Nanobody variants against H/ACA ribonucleoprotein complex subunit 2

The target is H/ACA ribonucleoprotein complex subunit 2, a eukaryotic protein, and the sequence used may cover just one domain. The site is a mostly helical surface that mixes exposed leucines with polar and charged side chains.

Target sequence: MSQEAVNPKAYPLADAQLAQSIQELINQAANYKQLKKGANEATKTLNRGIAEFVVMAADAEPLEILLHLPLLAEDKNVPYVFVPSMQALGRACGVTRPVIACSVTSNEGSNLKDPINKLKIAIEKLLI

Starting nanobody, 112 residues: EVQLVESGGGLVQAGGSLRLSCVASGIGANVDLMAWYRQPPGNERDWVATIVYDRTAYADSVKGRFTVSRDNAKNTLYLQMNSLEPEDTATYYCWDILNRIWGQGTLVTVSS

Here is the predicted structure of the unmutated complex.
């Protein structure tokens, strides 16, 4: 019986508890219109400087279609993290399809400011 | 509309070197967020390398042998290929990540 491993390029990978917290915030961000879904939309938010953090799915195939996002996020000093399941990420985003990447965006007056900052800190600790 | 044109492909002996170019043109064209892919005969396109500004990443099969670079003044992306092996034979494509545009490809054949 073979063991499947997460692609090592999907770094950093959130553990189950952090992944759940990230997915809950993503659902709230969608309701507040502070979420952009898709790898191309996440790329645009990073390039425009409005991304608070970026979330990617470790089970995307091929994973290489996402690998510019860690590079761009590092260039822009924005936290990024992989979660295990694109199906779960899609549900968190409020859609019925899988989502392989999304971006939580800035809104100065939002009720989400404190929860976003807490998750950014948790994600930053994984990147050390 | 952005256009990408690859060049520099050809026939080369195993162990040799080749430099590919990809020129971006059109309104909004730049080479800030780019990738190289290759398609071996009869196979799917495989990722080779990505460049985002000054940051790079490479497929394991080419790491240490291939180097991606760019020249913003010429809107040109380069792929320097050293220590070529017959398994590197493919049509090589550049990909504009933000505009989601492929080039037409340039054929590299590595003979043993």
């Amino acid at each position: 019986m073979s063991q499947e491993a997460v692609n090592p390029k999907a770094y950093p990978l959130a553990d189950a508890q952090l992944a759940q917290s990230i997915q809950e915030l993503i659902n709230q961000a969608a309701n507040y219109k502070q979420l952009k879904k898709g790898a191309n939309e996440a790329t645009k938010t990073l390039n425009r400087g409005i991304a608070e953090f970026v979330v990617m799915a470790a089970d995307a195939e091929p994973l290489e279609i996402l690998l510019h996002l860690p590079l761009l996020a590092e260039d822009k000093n924005v936290p990024y993290v992989f979660v295990p399941s694109m199906q779960a990420l899609g549900r968190a985003c409020g859609v019925t399809r899988p989502v392989i990447a999304c971006s939580v965006t800035s809104n100065e007056g939002s009720n989400l400011k404190d929860p976003i900052n807490k998750l950014k800190i948790a994600i930053e600790k994984l990147l050390i | 509309e952005v256009q990408l044109v690859e060049s520099g492909g050809g026939l080369v002996q195993a162990g040799g070197s080749l430099r590919l170019s990809c020129v971006a043109s059109g309104i909004g064209a730049n080479v800030d967020l780019m990738a190289w892919y290759r398609q071996p005969p009869g196979n799917e396109r495989d990722w080779v390398a990505t460049i985002v500004y000054d940051r790079t990443a490479y497929a394991d099969s080419v790491k240490g042998r291939f180097t991606v670079s760019r020249d913003n003044a010429k809107n040109t992306l380069y792929l320097q290929m050293n220590s070529l092996e017959p398994e590197d034979t493919a049509t090589y494509y550049c990909w504009d990540i933000l505009n989601r545009i492929w080039g037409q490809g340039t054929l590299v054949t590595v003979s043993s």

Numbering runs sequentially along each chain and follows no antibody scheme. All structures and binding outcomes here are computed, and none has been tested experimentally.

The site centres on target Leu67, His68, Leu71 and Leu72. Around them lie Glu64, Glu74, Asp75 and Lys76, a second helical stretch bearing Asn40, Thr43 and Asn47, and Lys9 in a loop. The starting nanobody is the current lead until a variant outperforms it.

The first variant changes leucine 98 to aspartate in CDR3 and is predicted to diminish binding severely. Leu98 rests against target Thr43, whereas the mutant has no reliable placement on the target. Shielding a charged group from water may be too costly here.

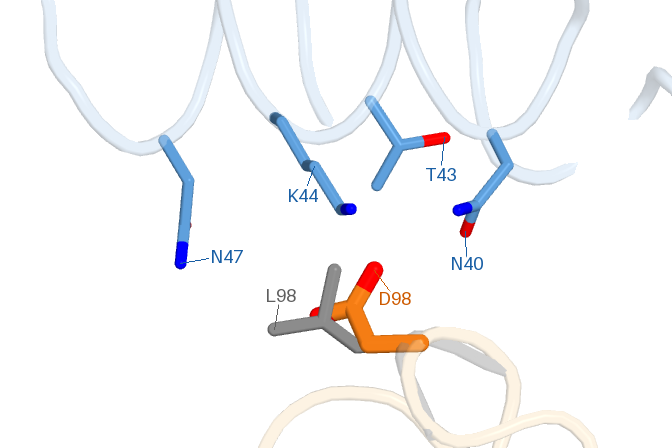
Leucine 98 (gray) to aspartate (orange), overlaid on the earlier pose, with target Asn40, Thr43, Lys44 and Asn47 in blue. Throughout, dashed lines are the polar contacts of just the one model drawn; the text counts only contacts that most of the models share.

With valine 52 to isoleucine in CDR2, computed binding goes down sharply. Val52 nestles among target His68, Leu71 and Leu72, and the variant yields no dependable bound structure. Isoleucine adds only one carbon, which suggests a very tight space.

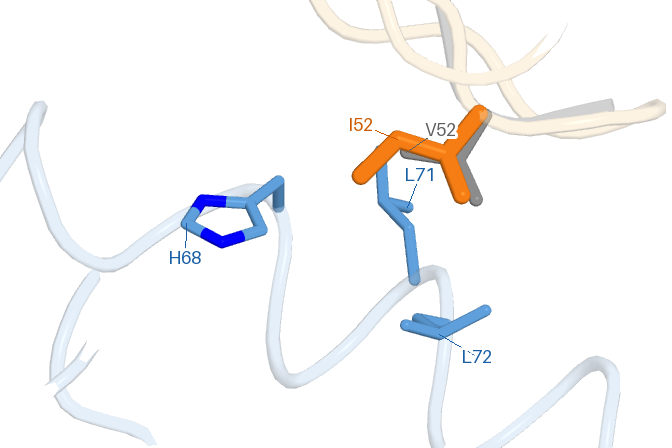
Valine 52 to isoleucine, overlaid on the earlier pose beside target His68, Leu71 and Leu72.

Mutating arginine 100 to tyrosine in CDR3 leaves predicted binding about the same. The arginine only grazes target Asn40, while the tyrosine lies against it and forms a hydrogen bond. The added contact brings no clear benefit, and Arg100 stays.

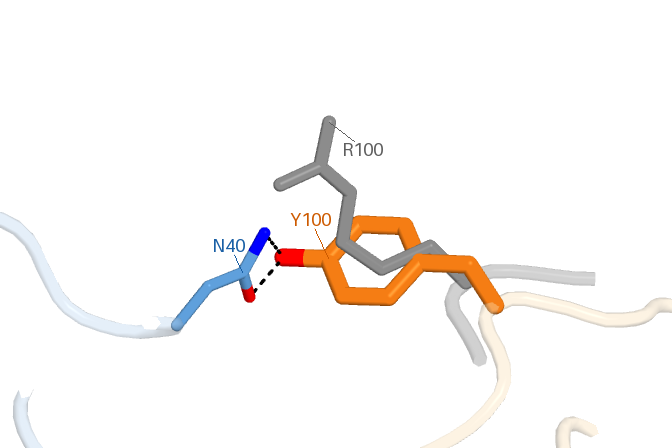
Arginine 100 to tyrosine beside target Asn40.

In CDR2, tyrosine 53 to lysine is predicted to boost binding. The ring lay against target Leu72 and Asp75, and the lysine instead forms a salt bridge with Asp75. That attraction apparently outweighs both the lost packing and the nearby positive charge of target Lys76. This variant becomes the current lead.

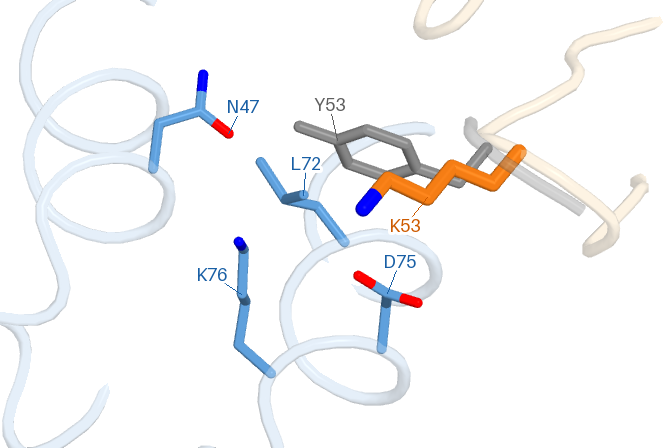
Tyrosine 53 to lysine with target Asn47, Leu72, Asp75 and Lys76.

Next, isoleucine 97 to histidine in CDR3 is predicted to destabilize the complex greatly. Ile97 presses against target His68, but the variant cannot be positioned with confidence. A flat, polar ring is probably a poor substitute for the branched hydrocarbon.

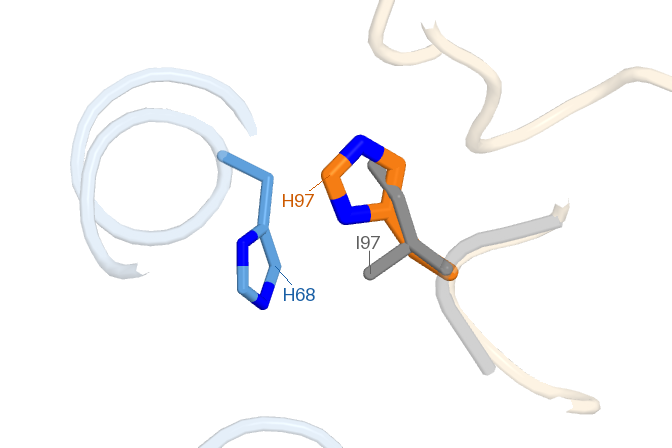
Isoleucine 97 to histidine, overlaid on the earlier pose beside target His68.

Changing arginine 55 to histidine in CDR2 sends computed binding far down. Arg55 stretches along target Leu71, Glu74 and Asp75 and forms a salt bridge with Glu74. The variant's bound arrangement is uncertain, but histidine, shorter and mostly neutral, seems unlikely to supply the same reach or charge.

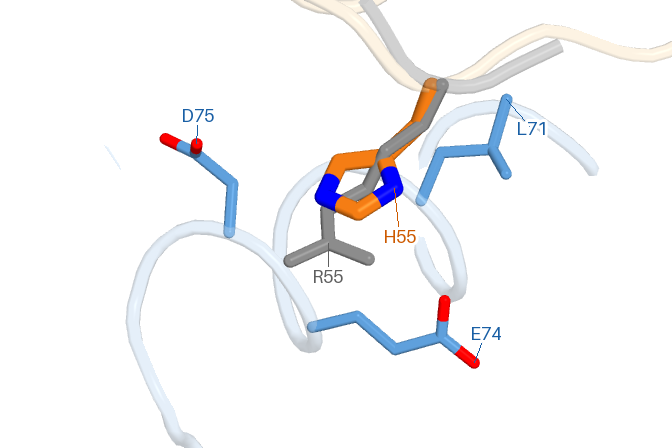
Arginine 55 to histidine with target Leu71, Glu74 and Asp75.

In CDR1, leucine 33 to isoleucine makes little difference to predicted binding. Leu33 skims target Thr43, Asn47 and Leu72. Isoleucine sits against target His68 and Leu72, and binder Thr50 gains contact with target Leu71. The position seems to accept either hydrophobic isomer, and the current lead keeps leucine.

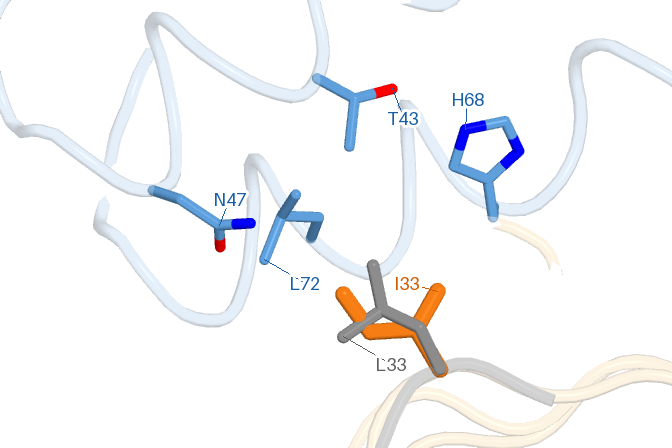
Leucine 33 to isoleucine with target Thr43, Asn47, His68 and Leu72.

The mutation arginine 55 to methionine is predicted to diminish binding. Methionine still lies along target Leu71 and Asp75 but loses both the packing and the salt bridge with Glu74. A flexible, neutral chain appears to do only part of arginine's job.

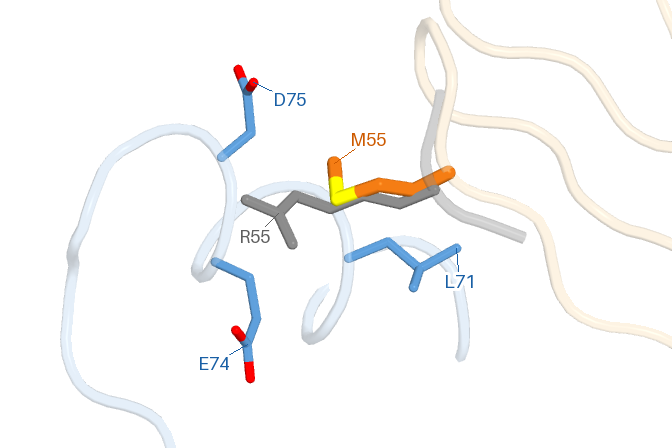
Arginine 55 to methionine with target Leu71, Glu74 and Asp75.

Valine 52 to isoleucine comes up again, now alongside Lys53, and is predicted to destabilize the complex severely. Valine's fit against target His68, Leu71 and Leu72 once more gives way to an unreliable model. Changing the neighbouring residue does not seem to have made room.

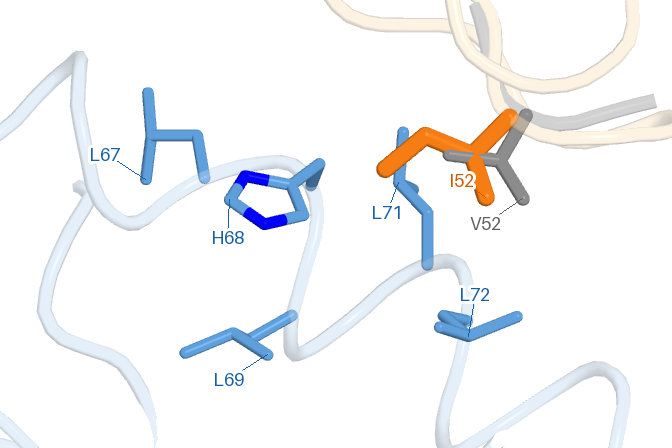
Valine 52 to isoleucine, overlaid on the earlier pose among target Leu67, His68, Leu69, Leu71 and Leu72.

With alanine 57 to leucine in CDR2, computed binding goes up. Alanine hardly reaches target Leu71, whereas leucine meets both Leu67 and Leu71, plausibly covering more hydrophobic surface. Elsewhere, binder Leu33, Lys53 and Arg100 settle against target His68, Asp75 and Asn40, respectively, while binder Arg55 loses its packing against Asp75. The current lead now carries Lys53 and Leu57.

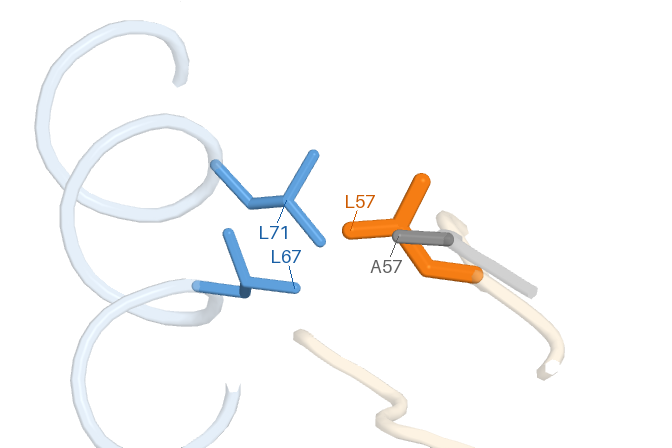
Alanine 57 to leucine beside target Leu67 and Leu71.

Mutating arginine 55 to tyrosine is predicted to destabilize the complex. In the current lead, arginine hydrogen-bonds to the backbone of target Leu71 and lies against Glu74 in a salt bridge. Tyrosine covers Leu71, Glu74 and Asp75 but makes neither polar interaction, and the packing just gained by binder Leu33, Lys53 and Arg100 disappears. Surface coverage seems unable to replace the charge pair.

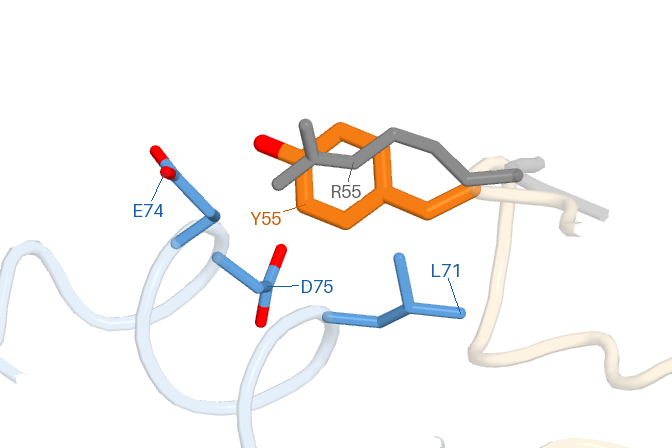
Arginine 55 to tyrosine with target Leu71, Glu74 and Asp75.

After threonine 50 to serine in CDR2, computed binding drops steeply. Thr50 sits against target His68, and the serine variant has no trustworthy bound model. Serine keeps the hydroxyl, so threonine's methyl group probably matters, either for packing or for holding the local shape.

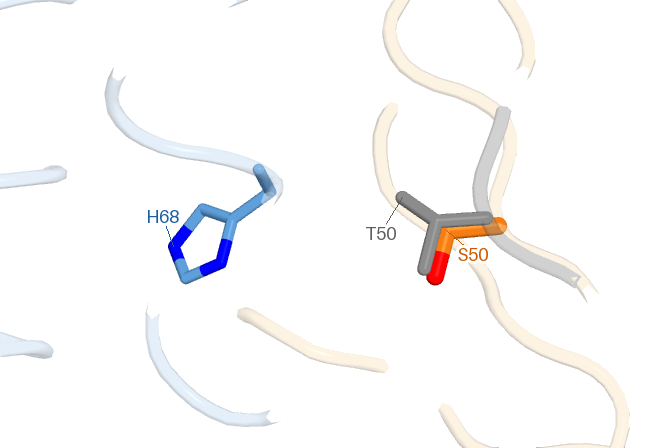
Threonine 50 to serine beside target His68.

Changing valine 52 to phenylalanine is predicted to diminish binding greatly. The ring keeps contact with target Leu71 and Leu72 and reaches Asp75, but loses His68. Like isoleucine, it may be too large for the space valine fills.

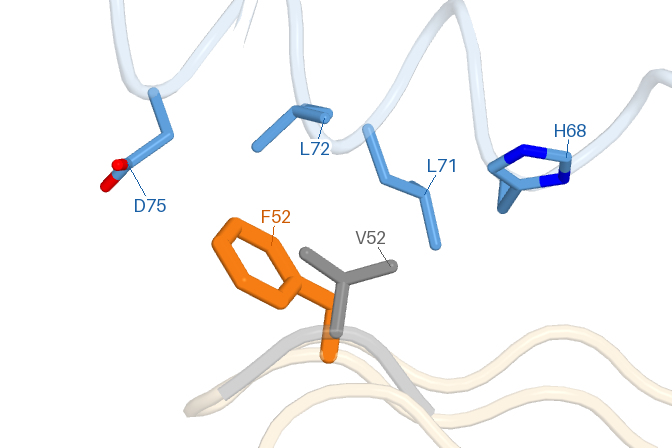
Valine 52 to phenylalanine with target His68, Leu71, Leu72 and Asp75.

With leucine 98 to arginine, computed binding goes down by a wide margin. In the current lead, Leu98 only brushes target Asn40, Thr43, Lys44 and Asn47, yet the mutant finds no convincing placement. Such light contacts do not explain so large a loss, although the aspartate and arginine results together suggest that neither charge suits this position.

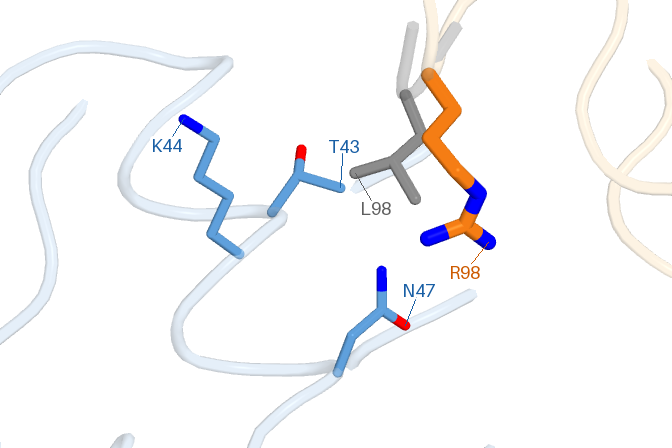
Leucine 98 to arginine with target Thr43, Lys44 and Asn47.

The mutation leucine 33 to arginine is predicted to destabilize the complex heavily. Leucine leans on target His68, while the arginine variant's contacts cannot be assigned reliably. Since isoleucine was tolerated, the likely problem is a long, charged chain next to the hydrophobic patch.

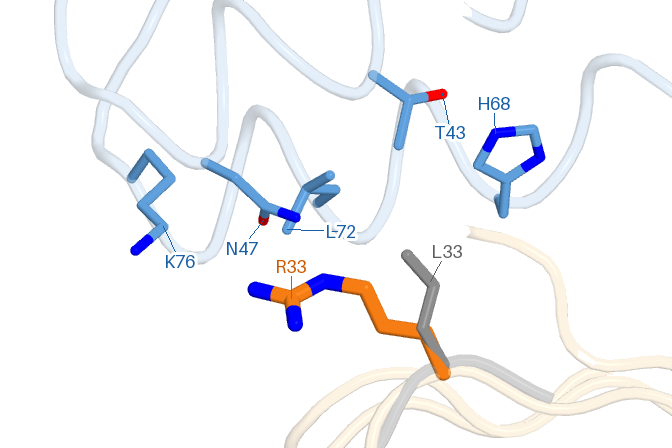
Leucine 33 to arginine, overlaid on the earlier pose with target Thr43, Asn47, His68, Leu72 and Lys76.

Changing arginine 55 to isoleucine brings a large fall in computed binding. Isoleucine contacts only target Leu71, giving up the backbone hydrogen bond and the Glu74 salt bridge, and binder Arg100 loses its packing against target Asn40. This short side chain presumably lacks reach as well as charge.

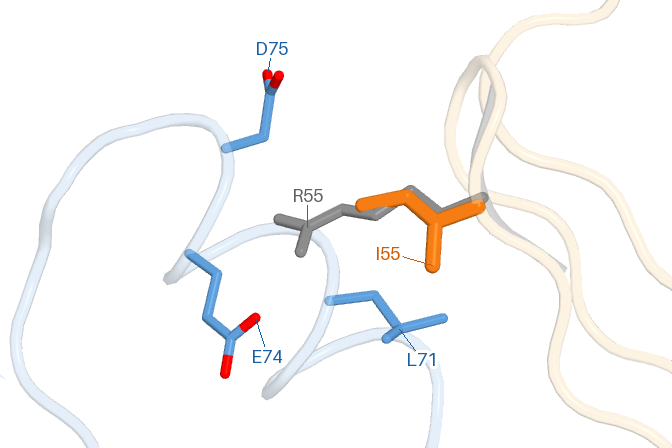
Arginine 55 to isoleucine with target Leu71, Glu74 and Asp75.

Mutating leucine 57 to valine is predicted to boost binding. Where leucine pressed against target Leu67 and Leu71, valine makes only glancing contact with them and with Lys9, and binder Arg100 no longer packs against target Asn40. The contacts do not account for the gain. This variant becomes the current lead.

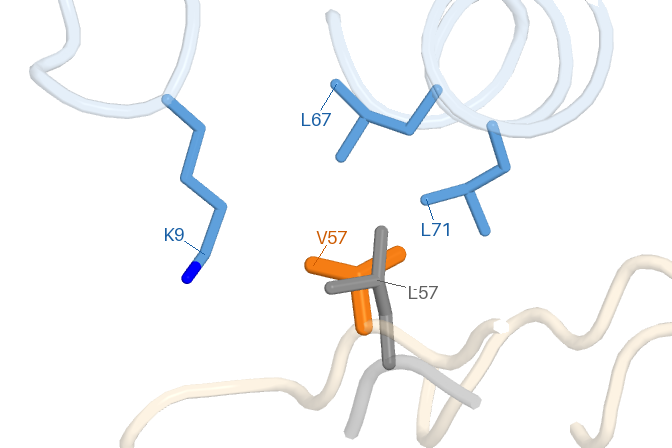
Leucine 57 to valine with target Lys9, Leu67 and Leu71.

The best design overall differs from the start by tyrosine 53 to lysine and alanine 57 to valine. It is predicted to bind far better than the starting nanobody, and its interface is modelled with confidence.

Final sequence: EVQLVESGGGLVQAGGSLRLSCVASGIGANVDLMAWYRQPPGNERDWVATIVKDRTVYADSVKGRFTVSRDNAKNTLYLQMNSLEPEDTATYYCWDILNRIWGQGTLVTVSS

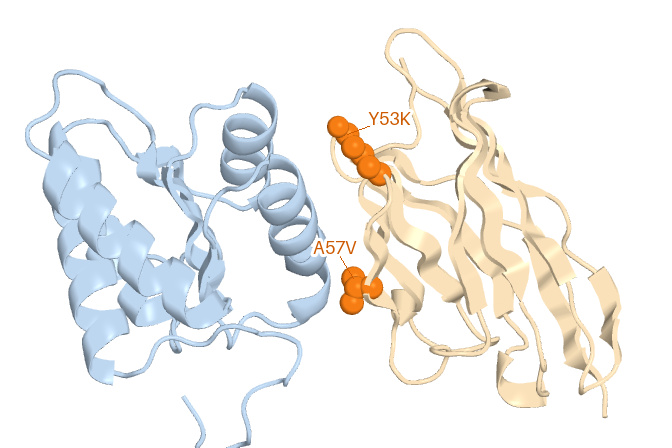
The final complex, with the target pale blue, the binder pale orange, and binder Lys53 and Val57 as orange spheres.

The predictions favor a binder that surrounds target His68 with compact, largely nonpolar side chains: Leu33, Thr50, Val52 and Ile97, with Val52 also meeting target Leu71 and Leu72. Beside this core they favor positive charges, with binder Lys53 pairing with target Asp75 and binder Arg55 with target Glu74. Position 57 does best with a modest hydrophobic residue, valine ahead of leucine and leucine ahead of alanine. Binder Trp47 lies against target Lys9, Glu64 and Leu67, and Lys9 also pairs with binder Asp60 and the backbone of Tyr58, though no variant tests these three binder positions.

The changes to avoid, according to the predictions, are enlarging Val52, trimming Thr50 to serine, replacing Ile97 with histidine, putting arginine at 33 or either charge at 98, and giving up the long, positive side chain of Arg55.